Biochemist: The target is a DUF4939 domain-containing protein from Phellinidium pouzarii: MSTPAPIGEARISKPNNFDGDKGYAHHFLSSCEAYLSLNEQVYNTDKRKIIFVLSFMLEKAAGDWATNCTTIALAPNPITNTPTSFGTWQNFVNNFRNTFITTNDSADA

The starting nanobody, numbered sequentially, is: QLQLVESGGGLVQAGGSMRLSCAASRNIFYYPMGWHRQAPGKQRELVAKILIGVSLYADSVKGRFTISRDNTKNTVYLQMNSLKVEDTAVYYCAADDFDSDDPYWGQGTQVTVSS

Predicted starting complex, target first:
């Protein structure tokens, strides 16, 4: 049996798309983390985890943010021919929280 | 194990159009996919890349070439319009393999643009 796409267990629902509504950002990220945790054989690199999350961020503020992340990661280094990476999963999650989740005790103004 | 087979190349007059296809042996949704080209005596260069809904193009082809993909067919396309003699090259399909340092490459398809 060939590997179907998407790969992994189908018993848990995939996250809903995220459009940047801060009221749902924590739920969105938690849903992504739960899915990735249950499908670790498929999502066994930081790049795969990050691309999984970005694939649900297609519209409005989330789409703009995700497009910027993806554009930076896809741009080749013209000197070394080394592709720019997405960085680490931990840094990605921290950047997401700083952008869409403002629930720590520091308020914006 | 990810195998890429290009097709659609050939001879075309300048100003014409051509569409290249790259059939993948497995699901390509999570792969950054791209087209590269190599003209005689030159280094292979990136033409276009696509991941999810983001596409990037070399400056020399912007506005003339469009990369797209059909995930149900595991196929990536390069639509080439307003072709120039300078576009003559072997075109290679590539998939970035997140598990290794080397991308997967197809065998290439020749595109020849005559004036």

Where do they meet?

Structural biologist: The binder's CDR1 and CDR2 cover a largely helical target surface including Ile51, Leu54 and Leu74, while CDR3 meets target Lys47 and Arg48. All structures and binding changes here are computed, not measured.

Biochemist: Is the N27V, Y30W, V54Q variant a weaker or stronger partner?

Structural biologist: Far weaker, by prediction, with no reliable placement. Binder Tyr30 originally hydrogen-bonds to target Tyr43, and binder Val54 rests against target Thr67 and Thr70. Larger replacements may fit poorly, though no mutation is isolated.

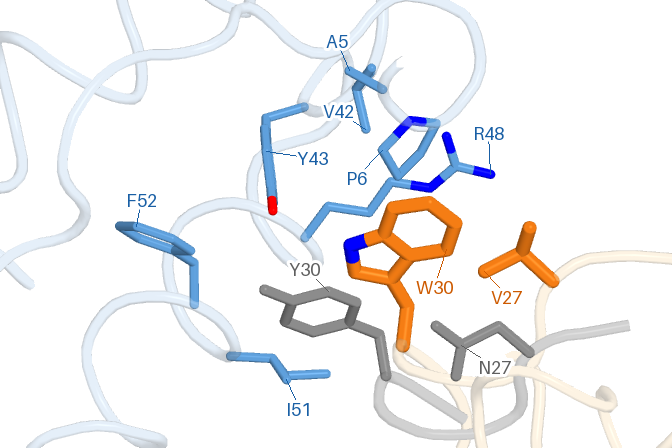
Y30W and N27V near target Pro6, Tyr43 and Ile51, with old side chains gray, new ones orange and target residues blue. Only one of the repeated predictions is pictured each time, with dashes for its possible hydrogen bonds; the discussion ignores those that don't recur across predictions.

Biochemist: Do F29T, L56W and D99W disrupt association?

Structural biologist: Yes, predicted association suffers, and the pose is uncertain. Removing binder Asp99's salt bridge to target Arg48, or binder Phe29's ring from target Ser55, could be responsible.

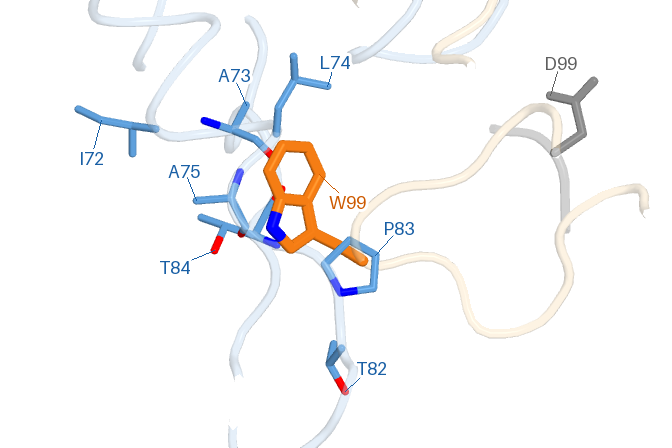
D99W, laid onto the earlier pose, with target Leu74, Pro83 and Thr84.

Biochemist: In what direction, if any, would R26K, L56M and D99T move binding?

Structural biologist: Downward, in the model. Binder Met56 adds contact with target Ala75, but binder Thr99 trades the salt bridge for contact with target Lys47, plausibly a poor exchange. Binder position 26 stays unengaged.

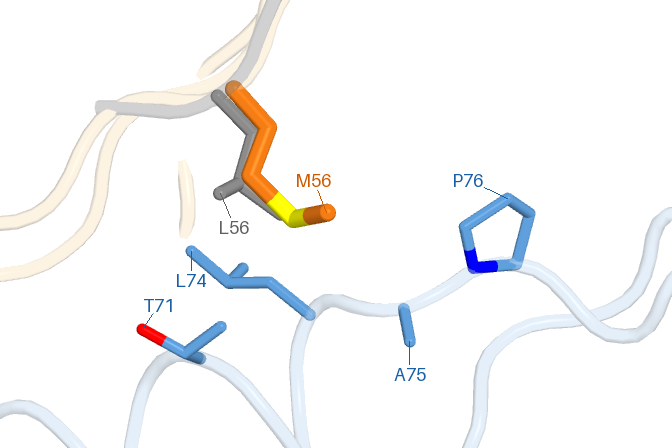
L56M beside target Leu74 and Ala75.

Biochemist: Is the R26L, F29L, L51F variant weaker or stronger?

Structural biologist: Weaker, the prediction suggests, without a dependable pose. Binder Leu51 nestles among target Ile51, Thr70, Leu74 and Phe86, where a rigid aromatic ring may be too bulky.

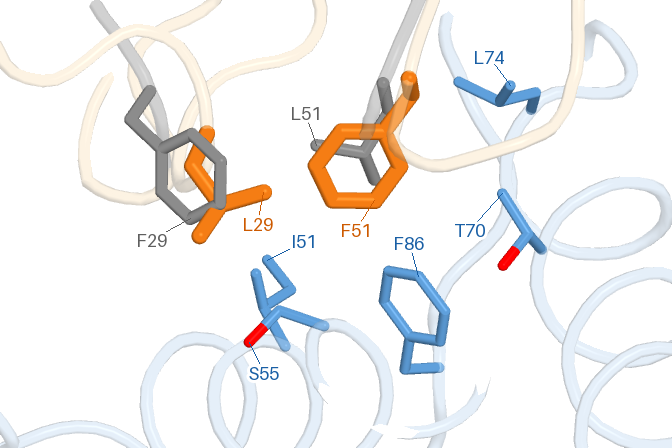
L51F and F29L with target Ile51, Ser55 and Phe86.

Biochemist: Do S55A, L56W and F98D disrupt association?

Structural biologist: No, predicted association improves, making this the current lead. Binder position 56 shifts from target Leu74 to Pro76, whose ring suits an aromatic partner. Binder Asp98 meets target Thr45 and makes a backbone hydrogen bond with target Lys47, while binder Ala55 grazes target Leu74. L56W also appeared in a losing variant, so its companions evidently matter.

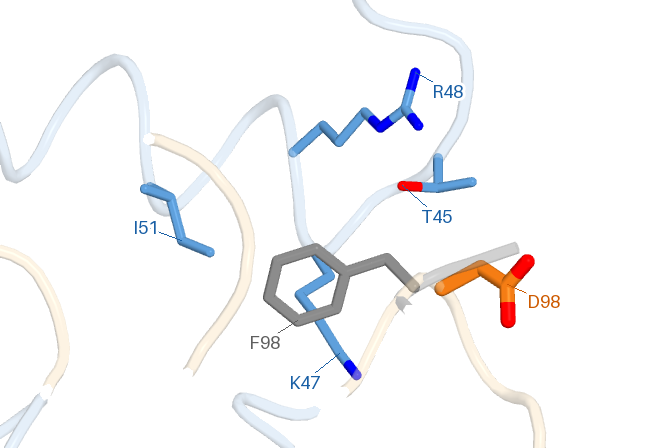
F98D near target Thr45, Lys47 and Arg48.

Biochemist: Which way, if any, would L51V, I52V and D98G move binding?

Structural biologist: Sharply downward, as computed, leaving the placement unresolved. Binder Leu51 and Ile52 cover the hydrophobic patch around target Ile51. Shorter valines may leave gaps, and glycine may loosen CDR3.

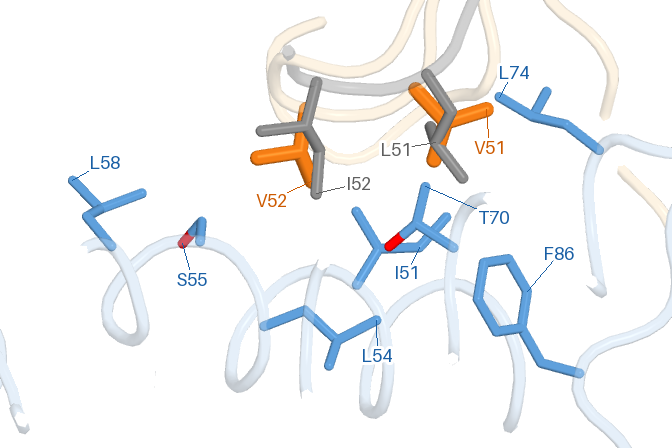
L51V and I52V with target Ile51, Leu54 and Leu74.

Biochemist: Do P32F, V54L and D96S make a weaker or stronger partner?

Structural biologist: A much weaker one is predicted, with no trustworthy pose. In the current lead, binder Pro32 touches target Thr84, and binder Asp96 hydrogen-bonds to it. Phenylalanine might crowd that spot while serine falls short.

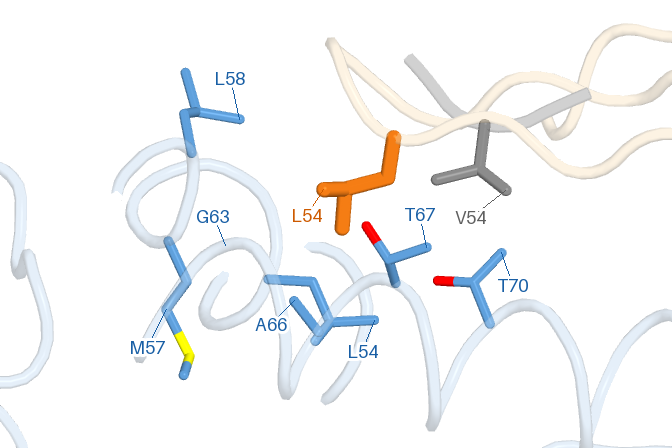
V54L near target Thr67 and Thr70.

Biochemist: Do Y30I and D96L disrupt association?

Structural biologist: Yes, modelled association weakens. Binder Ile30 loses the hydrogen bond to target Tyr43 and contact with target Ile51 and Phe52. Binder Leu96 gives up aspartate's hydrogen bonds to target Thr84. Either loss could matter.

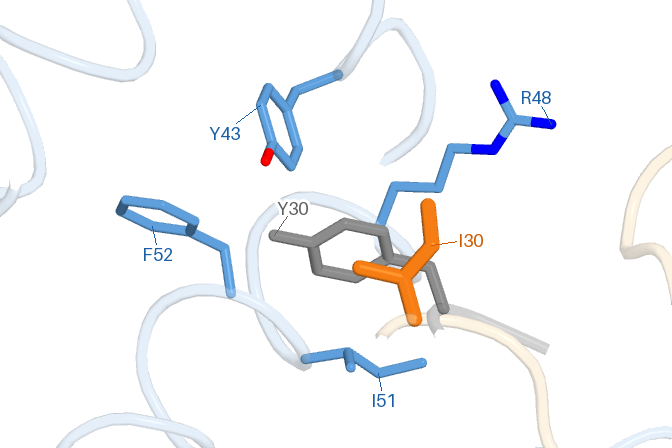
Y30I beside target Tyr43 and Arg48.

Biochemist: Where would Y30V, K49M and D101M move binding, if anywhere?

Structural biologist: Downward, by prediction. Binder Val30 and Met49 preserve nonpolar contacts but lose hydrogen bonds to target Tyr43 and Thr84, respectively. The missing ring or lysine amine may be costly; binder position 101 is peripheral.

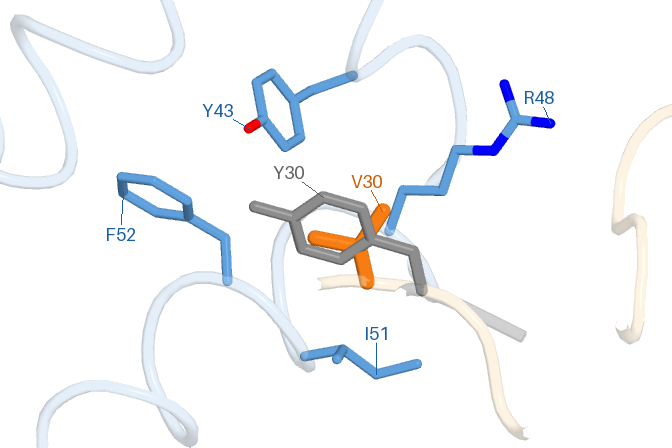
Y30V with target Tyr43, Ile51 and Phe52.

Biochemist: Is the P32T, D98E variant weaker or stronger?

Structural biologist: Stronger, it appears from the model, and it becomes the current lead. Binder Thr32 hydrogen-bonds to target Lys47 and Thr84, offering a hydroxyl that proline lacks. That plausibly explains the gain, since binder Glu98 only brushes target Lys47 and binder Asp96 loses its bonds to target Thr84, but neither mutation is tested alone.

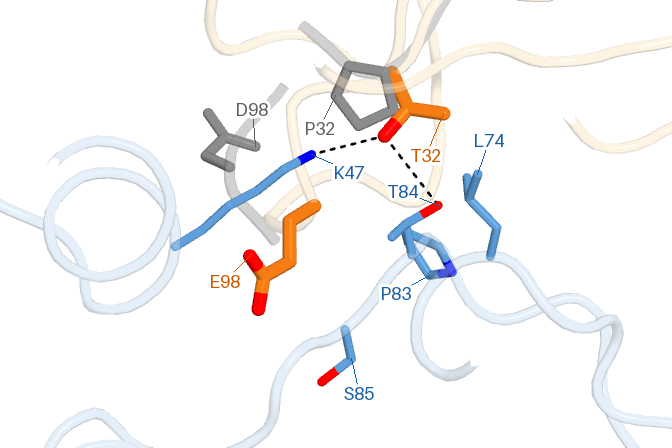
D98E and P32T near target Lys47 and Thr84, with the old binder laid onto the new pose.

Biochemist: Do Y30F and S100R disrupt association?

Structural biologist: No, predicted association is essentially unaffected, so the current lead stays. Binder Phe30 loses the hydrogen bond to target Tyr43 but adds contact with target Val42, suggesting the hydroxyl is dispensable. Binder Arg100 finds no lasting partner.

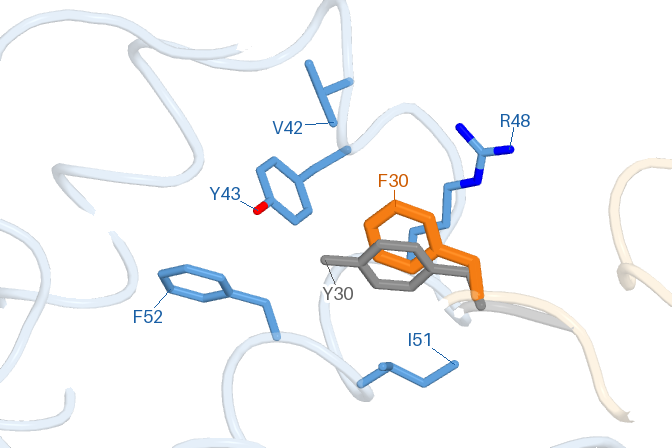
Y30F beside target Val42 and Tyr43.

Biochemist: In what direction, if any, would Y30F, V54A and W56E move binding?

Structural biologist: Steeply downward, as modelled. Binder Ala54 keeps target Thr70 but loses Thr67, Thr71 and Leu74, and binder Glu56 leaves target Pro76 for Leu74. Since Y30F seems tolerated, lost nonpolar coverage in CDR2 is the likelier cause.

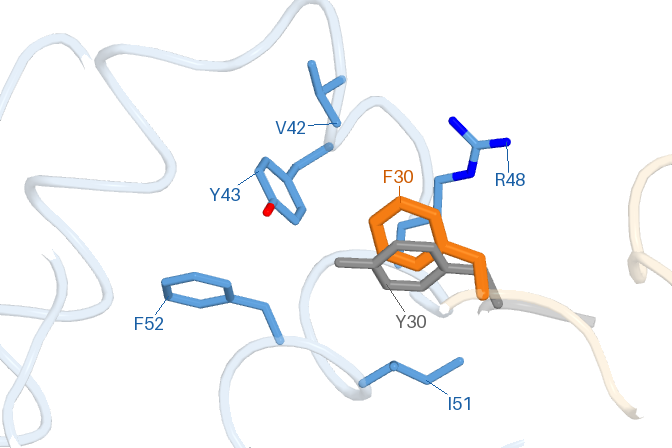
Y30F with target Tyr43, Arg48 and Ile51.

Biochemist: Is the Y30Q, T32N, S100F variant weaker or stronger?

Structural biologist: Far weaker, by prediction, and it cannot be placed reliably. Binder Gln30 lacks the aromatic ring, and binder Asn32 may not reproduce threonine's hydrogen-bond geometry.

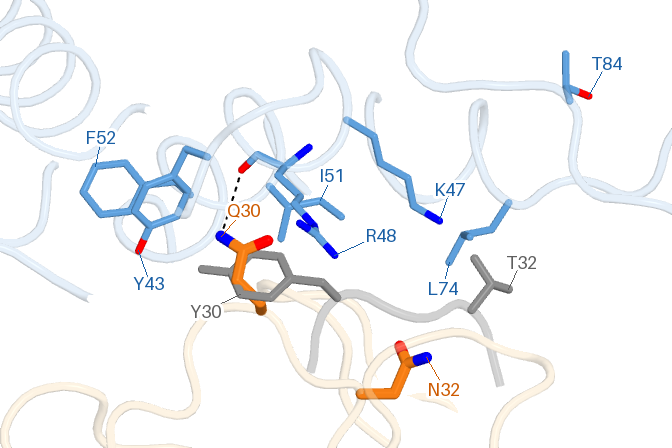
Y30Q and T32N near target Tyr43, Lys47 and Thr84.

Biochemist: Do Y30F, I52L and G53R disrupt association?

Structural biologist: No, computed association is promoted, and this becomes the current lead. Binder Arg53 reaches target Leu58 and hydrogen-bonds to its backbone, where glycine had no lasting contact. Binder Leu52 keeps target Ile51 and Leu54 and regains Ser55. Y30F looked neutral earlier, so the CDR2 pair probably contributes most.

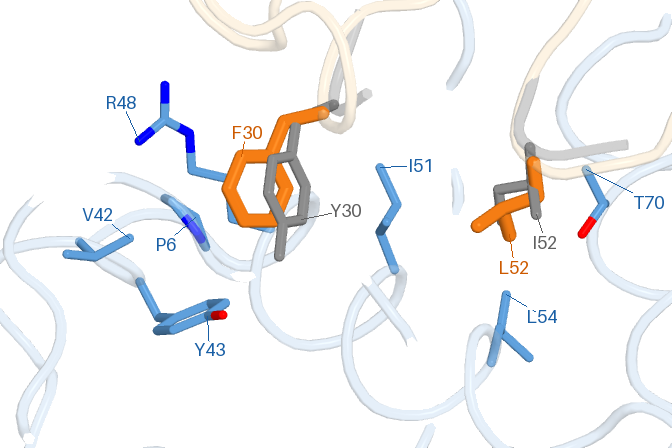
Y30F and I52L with target Tyr43, Ile51 and Leu54.

Biochemist: Which way, if any, would N27Y, F29Y and V54T move binding?

Structural biologist: Downward, in the prediction. Binder Tyr27 settles against target Pro6 and binder Tyr29 hydrogen-bonds to target Ser55, gains that don't explain the decline. However, the more polar binder Thr54 loses target Thr67, and binder Arg53's bond moves from target Leu58 to Met57.

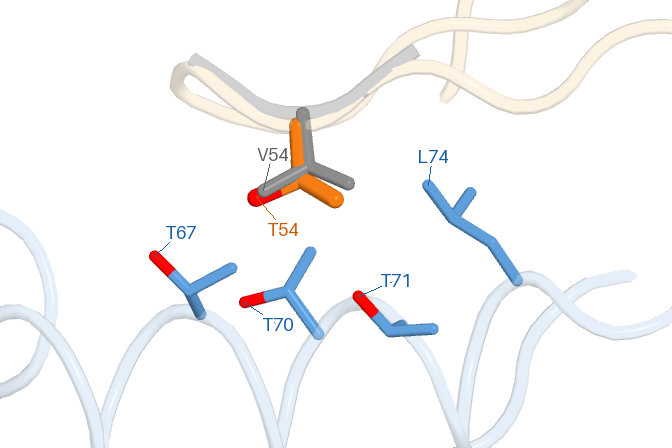
V54T among target Thr67, Thr70, Thr71 and Leu74.

Biochemist: Is the L52T, R53I, D97T variant weaker or stronger?

Structural biologist: Much weaker, as modelled. Binder Thr52 retains little hydrophobic contact, and binder Ile53 loses the hydrogen bond to target Leu58. Binder Asp97's salt bridge to target Arg48 also goes; binder Glu98 takes it over, apparently without offsetting the losses.

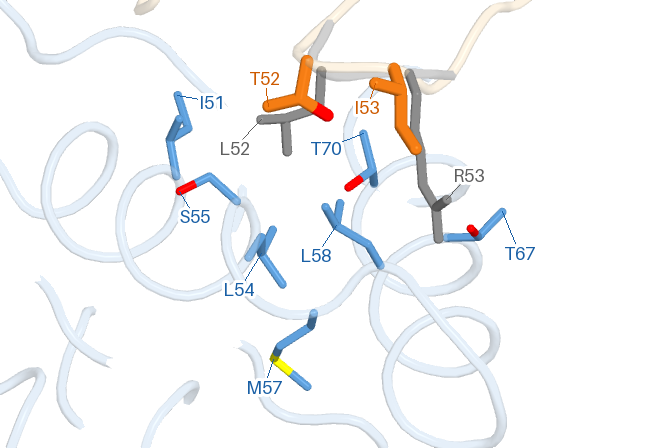
L52T and R53I near target Ile51, Leu54 and Leu58.

Biochemist: Which design is best overall?

Structural biologist: The one carrying Y30F, P32T, I52L, G53R, S55A, L56W and F98E, with a confidently modelled interface and far better predicted binding than the start: QLQLVESGGGLVQAGGSMRLSCAASRNIFFYTMGWHRQAPGKQRELVAKILLRVAWYADSVKGRFTISRDNTKNTVYLQMNSLKVEDTAVYYCAADDEDSDDPYWGQGTQVTVSS

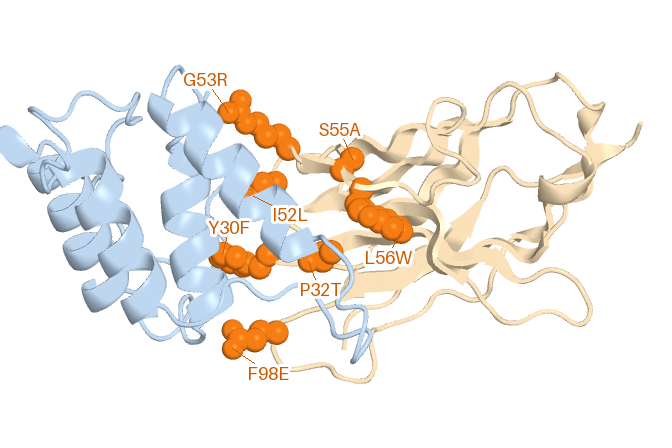
The final complex, with the target pale blue, the binder pale orange and side chains differing from the start as orange spheres.

Biochemist: What does this target want from a binder?

Structural biologist: The predictions favor a hydrophobic center: binder Leu51 and Leu52 around target Ile51, binder Val54 against the target's threonine-rich helix, and aromatic rings at binder positions 29, 30 and 56, facing target Ser55, Tyr43 and Pro76, respectively.

Around it, they favor polar anchors: binder Thr32 for target Lys47 and Thr84, binder Lys49 and Arg53 for the target backbone at Leu74 and Leu58, and a CDR3 acid for target Arg48.

Because mutations come in groups, individual rules are inferences. Still, the predictions argue against resizing binder Leu51 or Val54, shortening position 52, putting glutamate at 56, or straying from phenylalanine or tyrosine at 30.